# Varying a nanobody against the sulfurtransferase GlpE

How does a binder grip a surface where hydrocarbon side chains lie among glutamines, charged groups and exposed backbone? The nonpolar parts call for a close fit, while each polar group that loses its water needs a new partner. This is the problem posed by a site of helices and loops on GlpE, a thiosulfate sulfurtransferase from Bacillota.

Target sequence: MKNTNVIPIQKIPSMLENDYQFVDLRDPYEYKKIHLTKFTNIPYEKFNLNQYHFSKKEPLILICYSGAKSKKLADDLCQQGYDAYSIEGGFYSILHQKT

Starting nanobody: QWQLVESGGGLVQAGGSLRLSCTASGFTFRIIPMGWYRQTAGNEREWVAFIWRDGNTDYADSVEGRFTISRDNAKNTVYLQMNSLKPEDTAVYYCAALAKPDGDGRLRFYWGQGTPVTVSS

Predicted complex (target, then binder):
């Protein structure tokens, strides 16, 4: 099975050393409570390429709560030529491992 | 103040073994996922191994079966046992921990200063 646009959370620390495009797709309420550094908040339901300018040459890294919405969006963006990736397991995996 | 200190690096012949240690201070170790990363000059840091709060472990494909990550919570220390070392394993090895500072909504990864490992052919 090829899952080339999904990355495990363990790879995020090294990626954060770069100025890639990091987007947290969760509700603003959840984002304000806790979020990964360098991630900006664009809720999944409000994500719109006409309103937000992303580079196709730099990785676009997406996280949501469970990984489902971010995977769907990453797949759609890849079909449009973006270098998009979804964090496997989402923010749920972080919260359950850290508490 | 949060600190991660690596030790145990050095020079070893191919096929040999080394054990790296990473000691954490200034935070509650048991609830923080930790991992090992490595870096060669001019390249990004590469993930090597990770240990989660529940004790589950994950490894990069390049080291699976050769490296073992473990944790001693009483000593606030994470270990990387490196066996069957190859020249390609030569790098500076870094320990990282995922933690949230008090009063801050931002999760960040904290890094040690690194410990050099050289594997000679």
């Amino acid at each position: 099975m090829k899952n080339t646009n999904v990355i495990p959370i363990q790879k995020i620390p090294s990626m954060l050393e770069n100025d890639y495009q990091f987007v947290d797709l969760r509700d603003p309420y959840e984002y304000k409570k806790i979020h990964l550094t360098k991630f900006t908040n664009i809720p999944y339901e409000k994500f719109n390429l006409n309103q937000y300018h992303f580079s196709k040459k730099e990785p676009l890294i997406l996280i949501c709560y469970s990984g489902a919405k971010s995977k769907k969006l990453a797949d759609d963006l890849c079909q449009q030529g973006y270098d998009a990736y979804s964090i496997e397991g989402g923010f749920y995996s972080i919260l359950h491992q850290k508490t | 103040q949060w600190q991660l200190v690596e030790s145990g690096g050095g020079l070893v012949q191919a096929g040999g073994s080394l054990r790296l240690s990473c000691t954490a201070s200034g935070f509650t170790f048991r609830i923080i996922p930790m991992g090992w990363y490595r870096q060669t000059a001019g390249n990004e840091r590469e993930w090597v191994a990770f240990i989660w709060r529940d004790g589950n472990t994950d490894y990069a494909d390049s080291v699976e079966g050769r490296f073992t990550i473990s944790r001693d919570n009483a000593k606030n220390t994470v270990y990387l046992q490196m066996n069957s070392l190859k020249p390609e394993d030569t790098a500076v090895y870094y320990c990282a921990a995922l933690a949230k500072p008090d009063g801050d909504g931002r999760l960040r990864f904290y890094w040690g200063q690194g410990t050099p490992v050289t594997v000679s052919s």

All structures and binding effects here are computed, not measured. Residues are numbered sequentially along each chain, without an antibody numbering scheme. Each nanobody mutant is compared with the parent, the best design so far.

## D58S and F109L

Binder D58, in CDR2, hydrogen-bonds to target Q10, while F109, in CDR3, rests against target I12 and P13. Together, D58S and F109L are predicted to impair binding. The mutant cannot be placed reliably, though both shorter side chains may fall short of their partners.

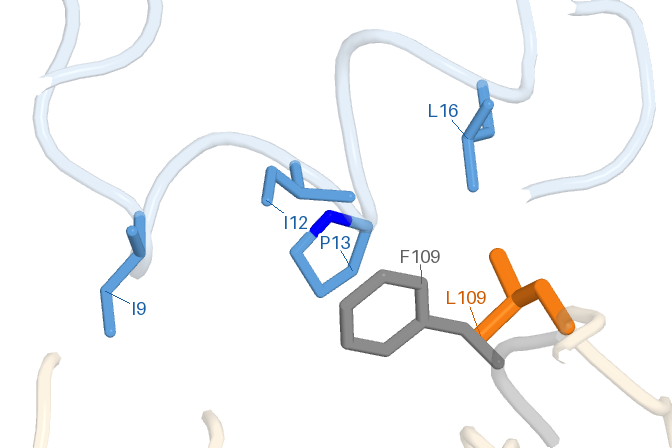
F109L near target I9, I12, P13 and L16, with the old side chain gray, the new one orange and target residues blue. In every panel, a dashed line is a polar contact in that particular model; the text follows the consensus of the predictions, so the two can differ.

## L107W and F109L

This mutant pairs F109L, beside target P13, with L107W. L107, in CDR3, touches target I34, L36 and F91, and its backbone hydrogen-bonds to that of target H35 and T37. The modelled interaction gets much weaker. No dependable pose emerges, but tryptophan may be too bulky here.

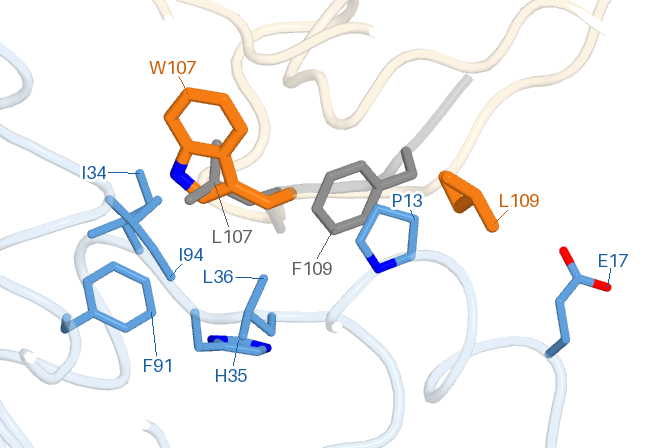
L107W and F109L with target P13, I34, L36 and F91.

## K100Q and L107T

K100Q and L107T replace two CDR3 residues that both contact target I34. By the model, this mutant is far less likely to bind. Its geometry is uncertain, although a short, polar threonine probably covers the nonpolar patch poorly.

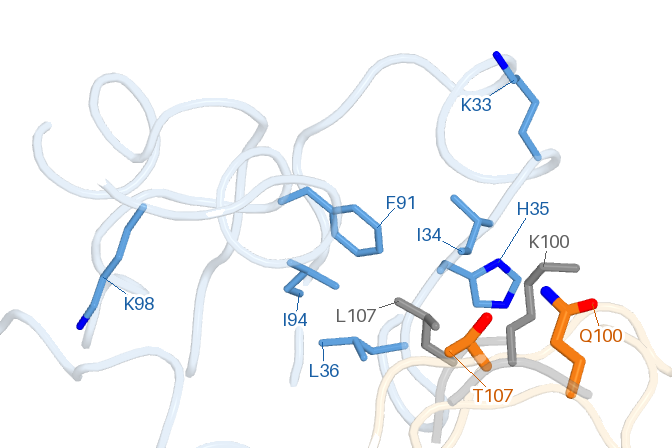
K100Q and L107T near target I34, H35, L36 and F91.

## P33K and F109L

P33K replaces a CDR1 proline that grazes target Q97, and F109L again removes the ring beside target I12 and P13. Predicted binding suffers greatly, and the new contacts are unresolved. The drop exceeds that with D58S and F109L, hinting that lysine is a poor substitute for this proline.

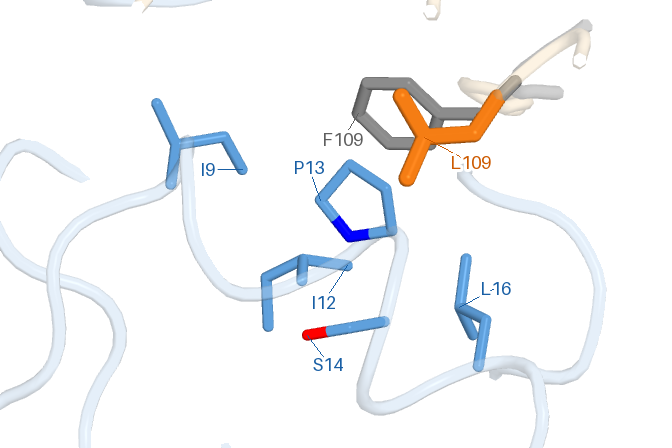
F109L near target I12, P13 and L16, with the mutant laid onto the earlier design's pose.

## R53H and D54N

In CDR2, R53 lies along target Q97, K98 and T99, with a backbone hydrogen bond to Q97, which D54 only brushes. With R53H and D54N, the modelled interaction weakens. The pose is too uncertain to show why.

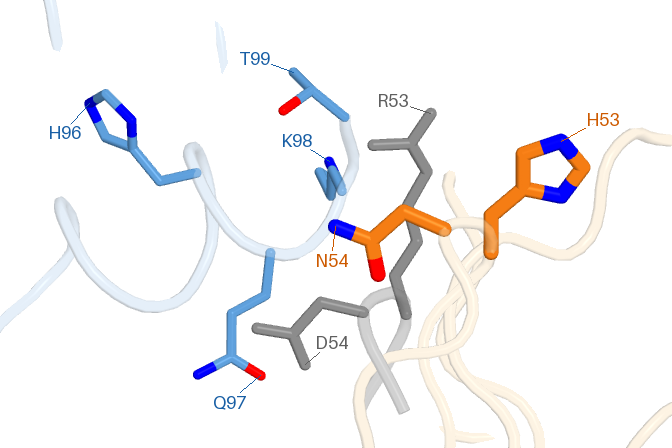
R53H and D54N beside target H96, Q97, K98 and T99.

## L107Q and F109M

L107Q changes the leucine against target I34, L36 and F91, and F109M the ring against target I12 and P13. The pair is predicted to impair binding severely. No reliable structure results, but burying glutamine's amide among nonpolar groups could be costly.

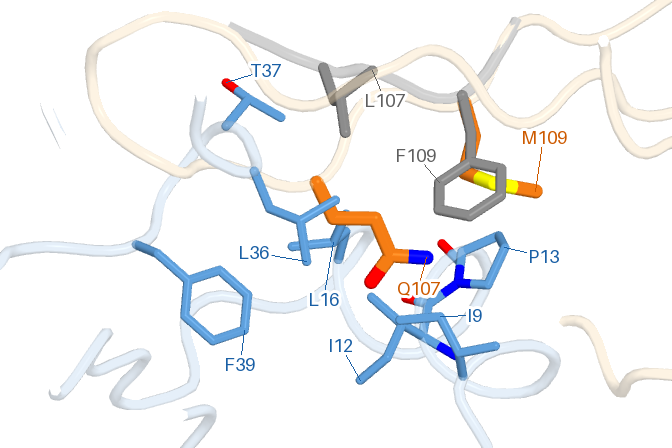
L107Q and F109M laid onto the earlier design's pose, near target P13, L16, L36 and T37.

## G105S

G105S adds a small side chain to a CDR3 glycine whose backbone pairs with that of target H35. The model finds this mutant more likely to bind, and it becomes the parent.

S105 keeps the hydrogen bond. Elsewhere, binder N56 gains one to the backbone of target K98, and binder L107 loses contact with target F91. Serine allows fewer backbone conformations than glycine, so it may steady the loop for pairing.

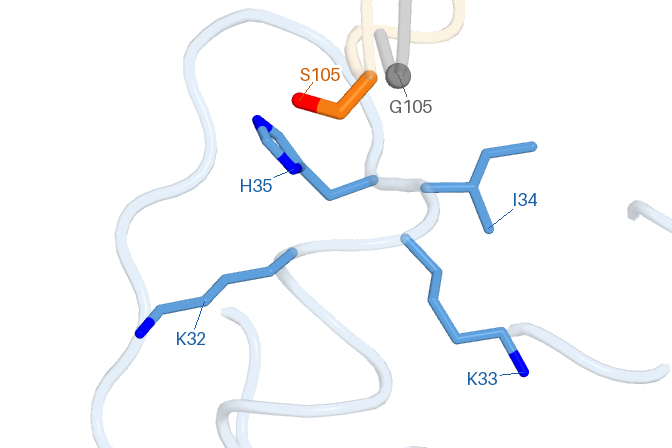
G105S beside target K32, K33, I34 and H35.

## W52L and D54T

In this parent's CDR2, W52 contacts target I9 and Q97, and D54 also meets Q97. Introducing W52L and D54T makes the modelled interaction much weaker. L52 merely skims target H96, T54 has no lasting partner, and binder N56 loses its hydrogen bond. The pair seems to remove contacts without supplying replacements.

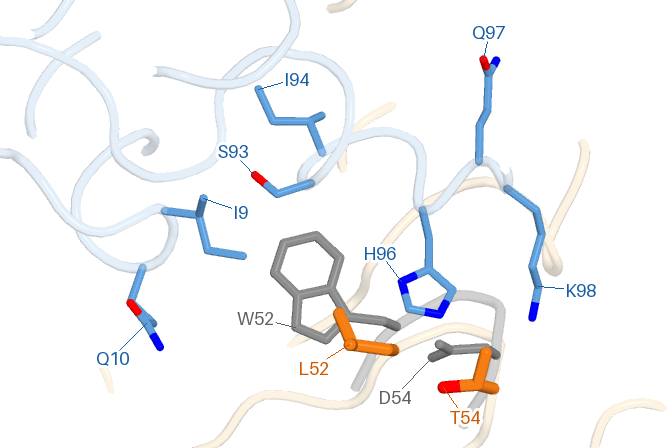
W52L and D54T with target I9, H96, Q97 and K98.

## W52P and F109M

W52P replaces the same tryptophan against target I9 and Q97, while F109M replaces the ring on target I12 and P13. Predicted binding improves greatly, and both mutations join G105S in the parent.

P52 sits against target Q97, and M109 against target P13 and L16. Binder I32 now reaches target Q97, binder M34 reaches target P13, and binder R53 pairs backbone to backbone with Q97. Binder N56 loses its hydrogen bond, and binder R108 leaves target T37.

A compact, rigid proline may let CDR2 settle against the target's tail, while flexible methionine adapts to the helix. Neither mutation is tested alone, so the credit cannot be divided.

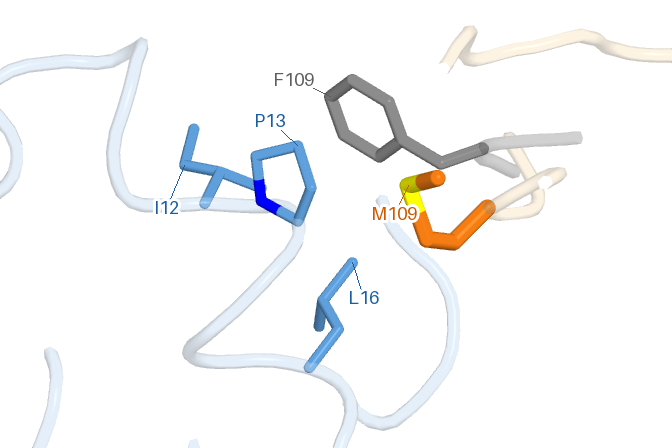
F109M with target I12, P13 and L16.

## L107F

L107F puts an aromatic ring in place of the leucine touching target I34 and L36. This mutant is far less likely to bind, by the model, and has no trustworthy pose. Since phenylalanine is also hydrophobic, the likely problem is shape: a broad ring could disturb the adjacent backbone pairing.

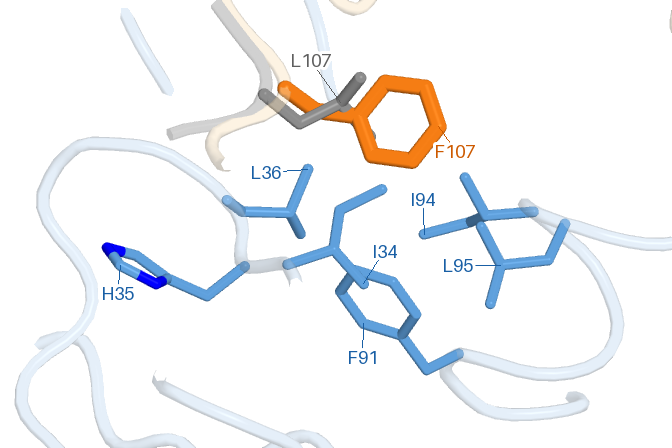
L107F among target I34, H35, L36 and F91.

## R30Y and L98V

R30, in CDR1, lightly touches target L95, and L98, in CDR3, leans on target L36. R30Y with L98V is predicted to impair binding sharply. Neither new residue holds a contact, and binder R53 loses its pairing with target Q97, although binder L107 regains target F91. Valine may be too short, but R30Y could contribute.

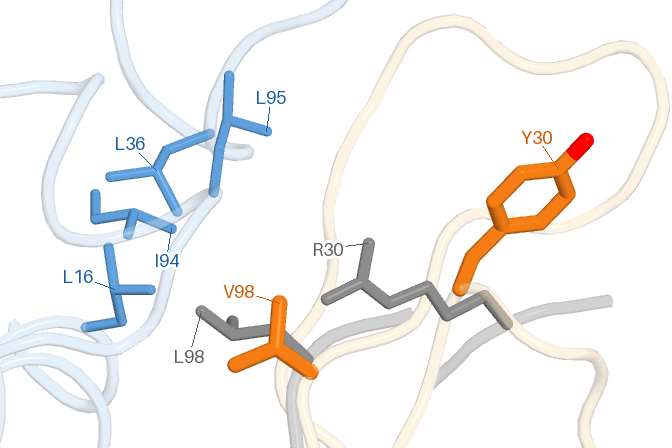
R30Y and L98V near target L16, L36, I94 and L95.

## P52W and R53N

P52W restores tryptophan where proline meets target Q97. R53N replaces the arginine that touches target H96 and pairs with the Q97 backbone. The modelled interaction becomes far weaker.

W52 contacts target I9 and binder R108 regains target T37, but N53 finds no stable partner. Binder I32, M34 and R45 lose their respective contacts with target Q97, P13 and S14. Such scattered losses suggest that the whole nanobody shifts.

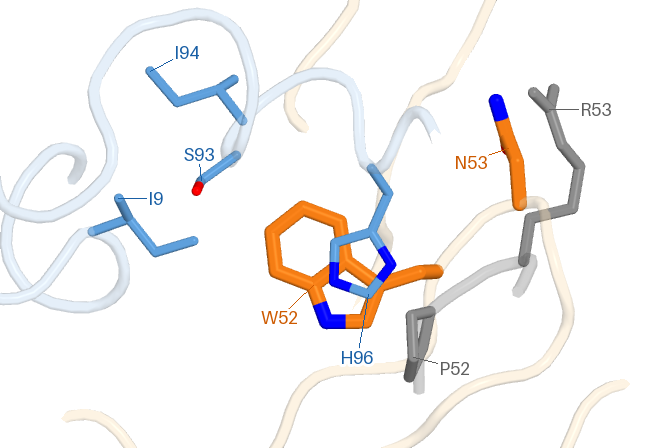
P52W and R53N near target I9, S93, I94 and H96, with the old binder laid onto the new pose.

## L98Y

L98Y exchanges the leucine against target L36 for tyrosine. The model rates binding as much less likely. The contacts cannot be assigned with confidence, but a larger ring with a polar tip may fit badly in a space that suits leucine.

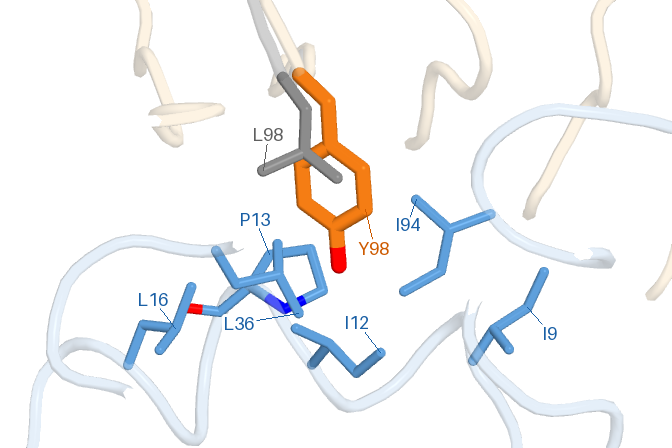
L98Y among target I12, P13, L16 and L36.

## P33A

P33A replaces the CDR1 proline whose backbone now accepts a hydrogen bond from target Q97. A large loss of binding is predicted. A33 makes no persistent contact, binder I32 and M34 disengage, and binder R53 loses its backbone pairing. Proline's ring probably holds its neighbors in position, which also fits the P33K result.

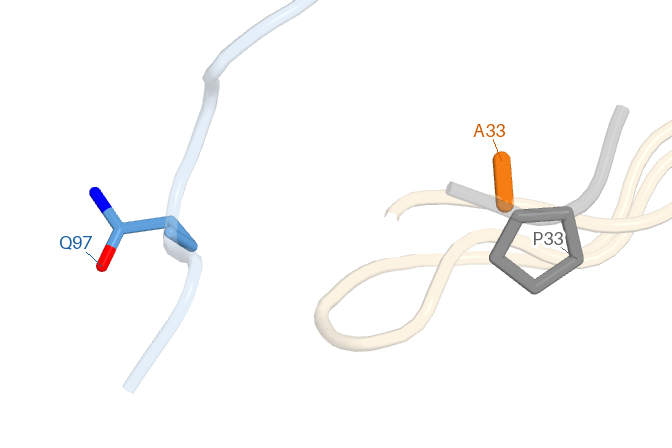
P33A beside target Q97.

## F50H

F50, in CDR2, spans target I9, Q10, Q97 and T99. With F50H, the modelled interaction weakens greatly. H50 keeps only a glancing contact with Q97, and the backbone hydrogen bonds of binder R45 and R53 disappear. The smaller, more polar ring seems unable to bridge the target's helix and tail.

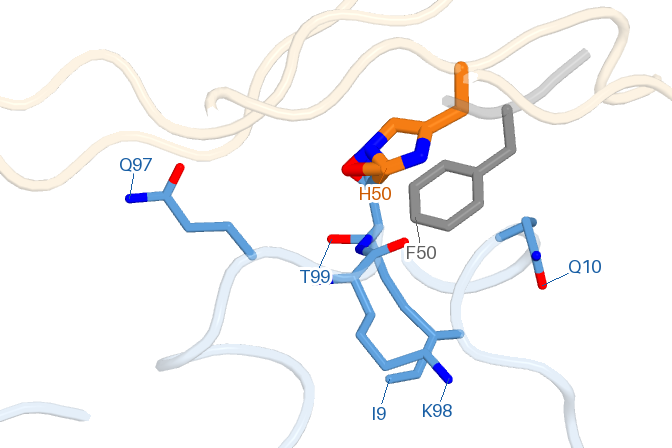
F50H with target I9, Q10, Q97 and T99.

## D58N and K100L

D58N and K100L remove two charges, from an aspartate now at the fringe of target Q10 and a lysine against target I34. Predicted binding is essentially unchanged, so the parent stays. N58 hydrogen-bonds to target Q10 and T99, and L100 still meets I34. The new bonds may only repay the cost of displacing water, or the two mutations may offset each other.

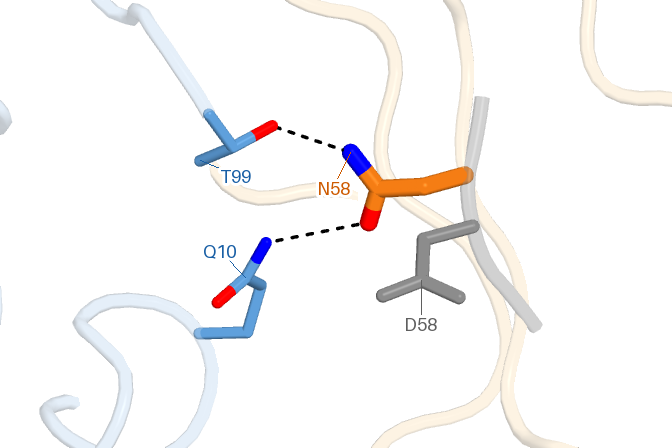
D58N with target Q10 and T99.

## R53N and M109F

R53N again replaces the arginine beside target H96 and Q97, while M109F restores phenylalanine where methionine touches target P13 and L16. By the model, the mutant is much less likely to bind.

N53 scarcely reaches Q97, F109 returns to target I12 and P13, and binder R108 regains target T37. Binder I32, M34 and R45 lose their contacts, as in the other R53N mutant. That shared pattern points toward R53N, though it is never isolated.

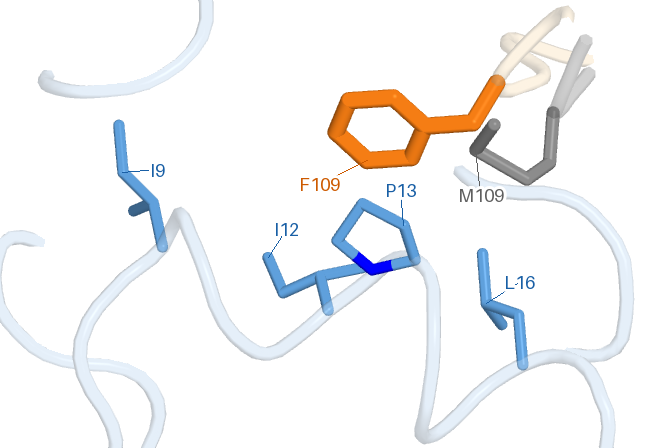
M109F near target I9, I12, P13 and L16.

## The resulting design: W52P, G105S and F109M

The best design overall carries W52P, G105S and F109M. By the model, it is far more likely to bind than the starting nanobody, with moderate confidence in the predicted interface.

Final sequence: QWQLVESGGGLVQAGGSLRLSCTASGFTFRIIPMGWYRQTAGNEREWVAFIPRDGNTDYADSVEGRFTISRDNAKNTVYLQMNSLKPEDTAVYYCAALAKPDGDSRLRMYWGQGTPVTVSS

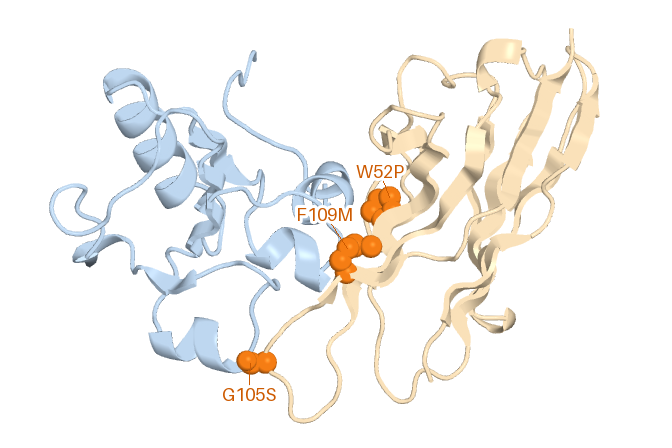
The final complex, with the target pale blue, the binder pale orange and the side chains changed by W52P, G105S and F109M as orange spheres.

## What this target wants from a binder

Along target I34 to T37, the predictions favor backbone pairing through binder S105 and L107, with leucines at binder positions 98 and 107 covering target L36. Aromatic replacements at either leucine fare badly, as do the double mutants that make them shorter or more polar.

Over the target helix around Q10 and P13, they favor a largely nonpolar face of binder M34, Y37, W47, M109 and W111. Binder F50 links this helix to the target's tail, a role that histidine does not fill.

Around target Q97, they favor binder P33 and R53, together with P52, whose benefit is seen only alongside M109. Binder positions 58 and 100 tolerate the neutral pair tried, though its extra hydrogen bonds bring no predicted gain. The changes to avoid are those that loosen the backbone pairing with Q97 or spoil the close nonpolar fit.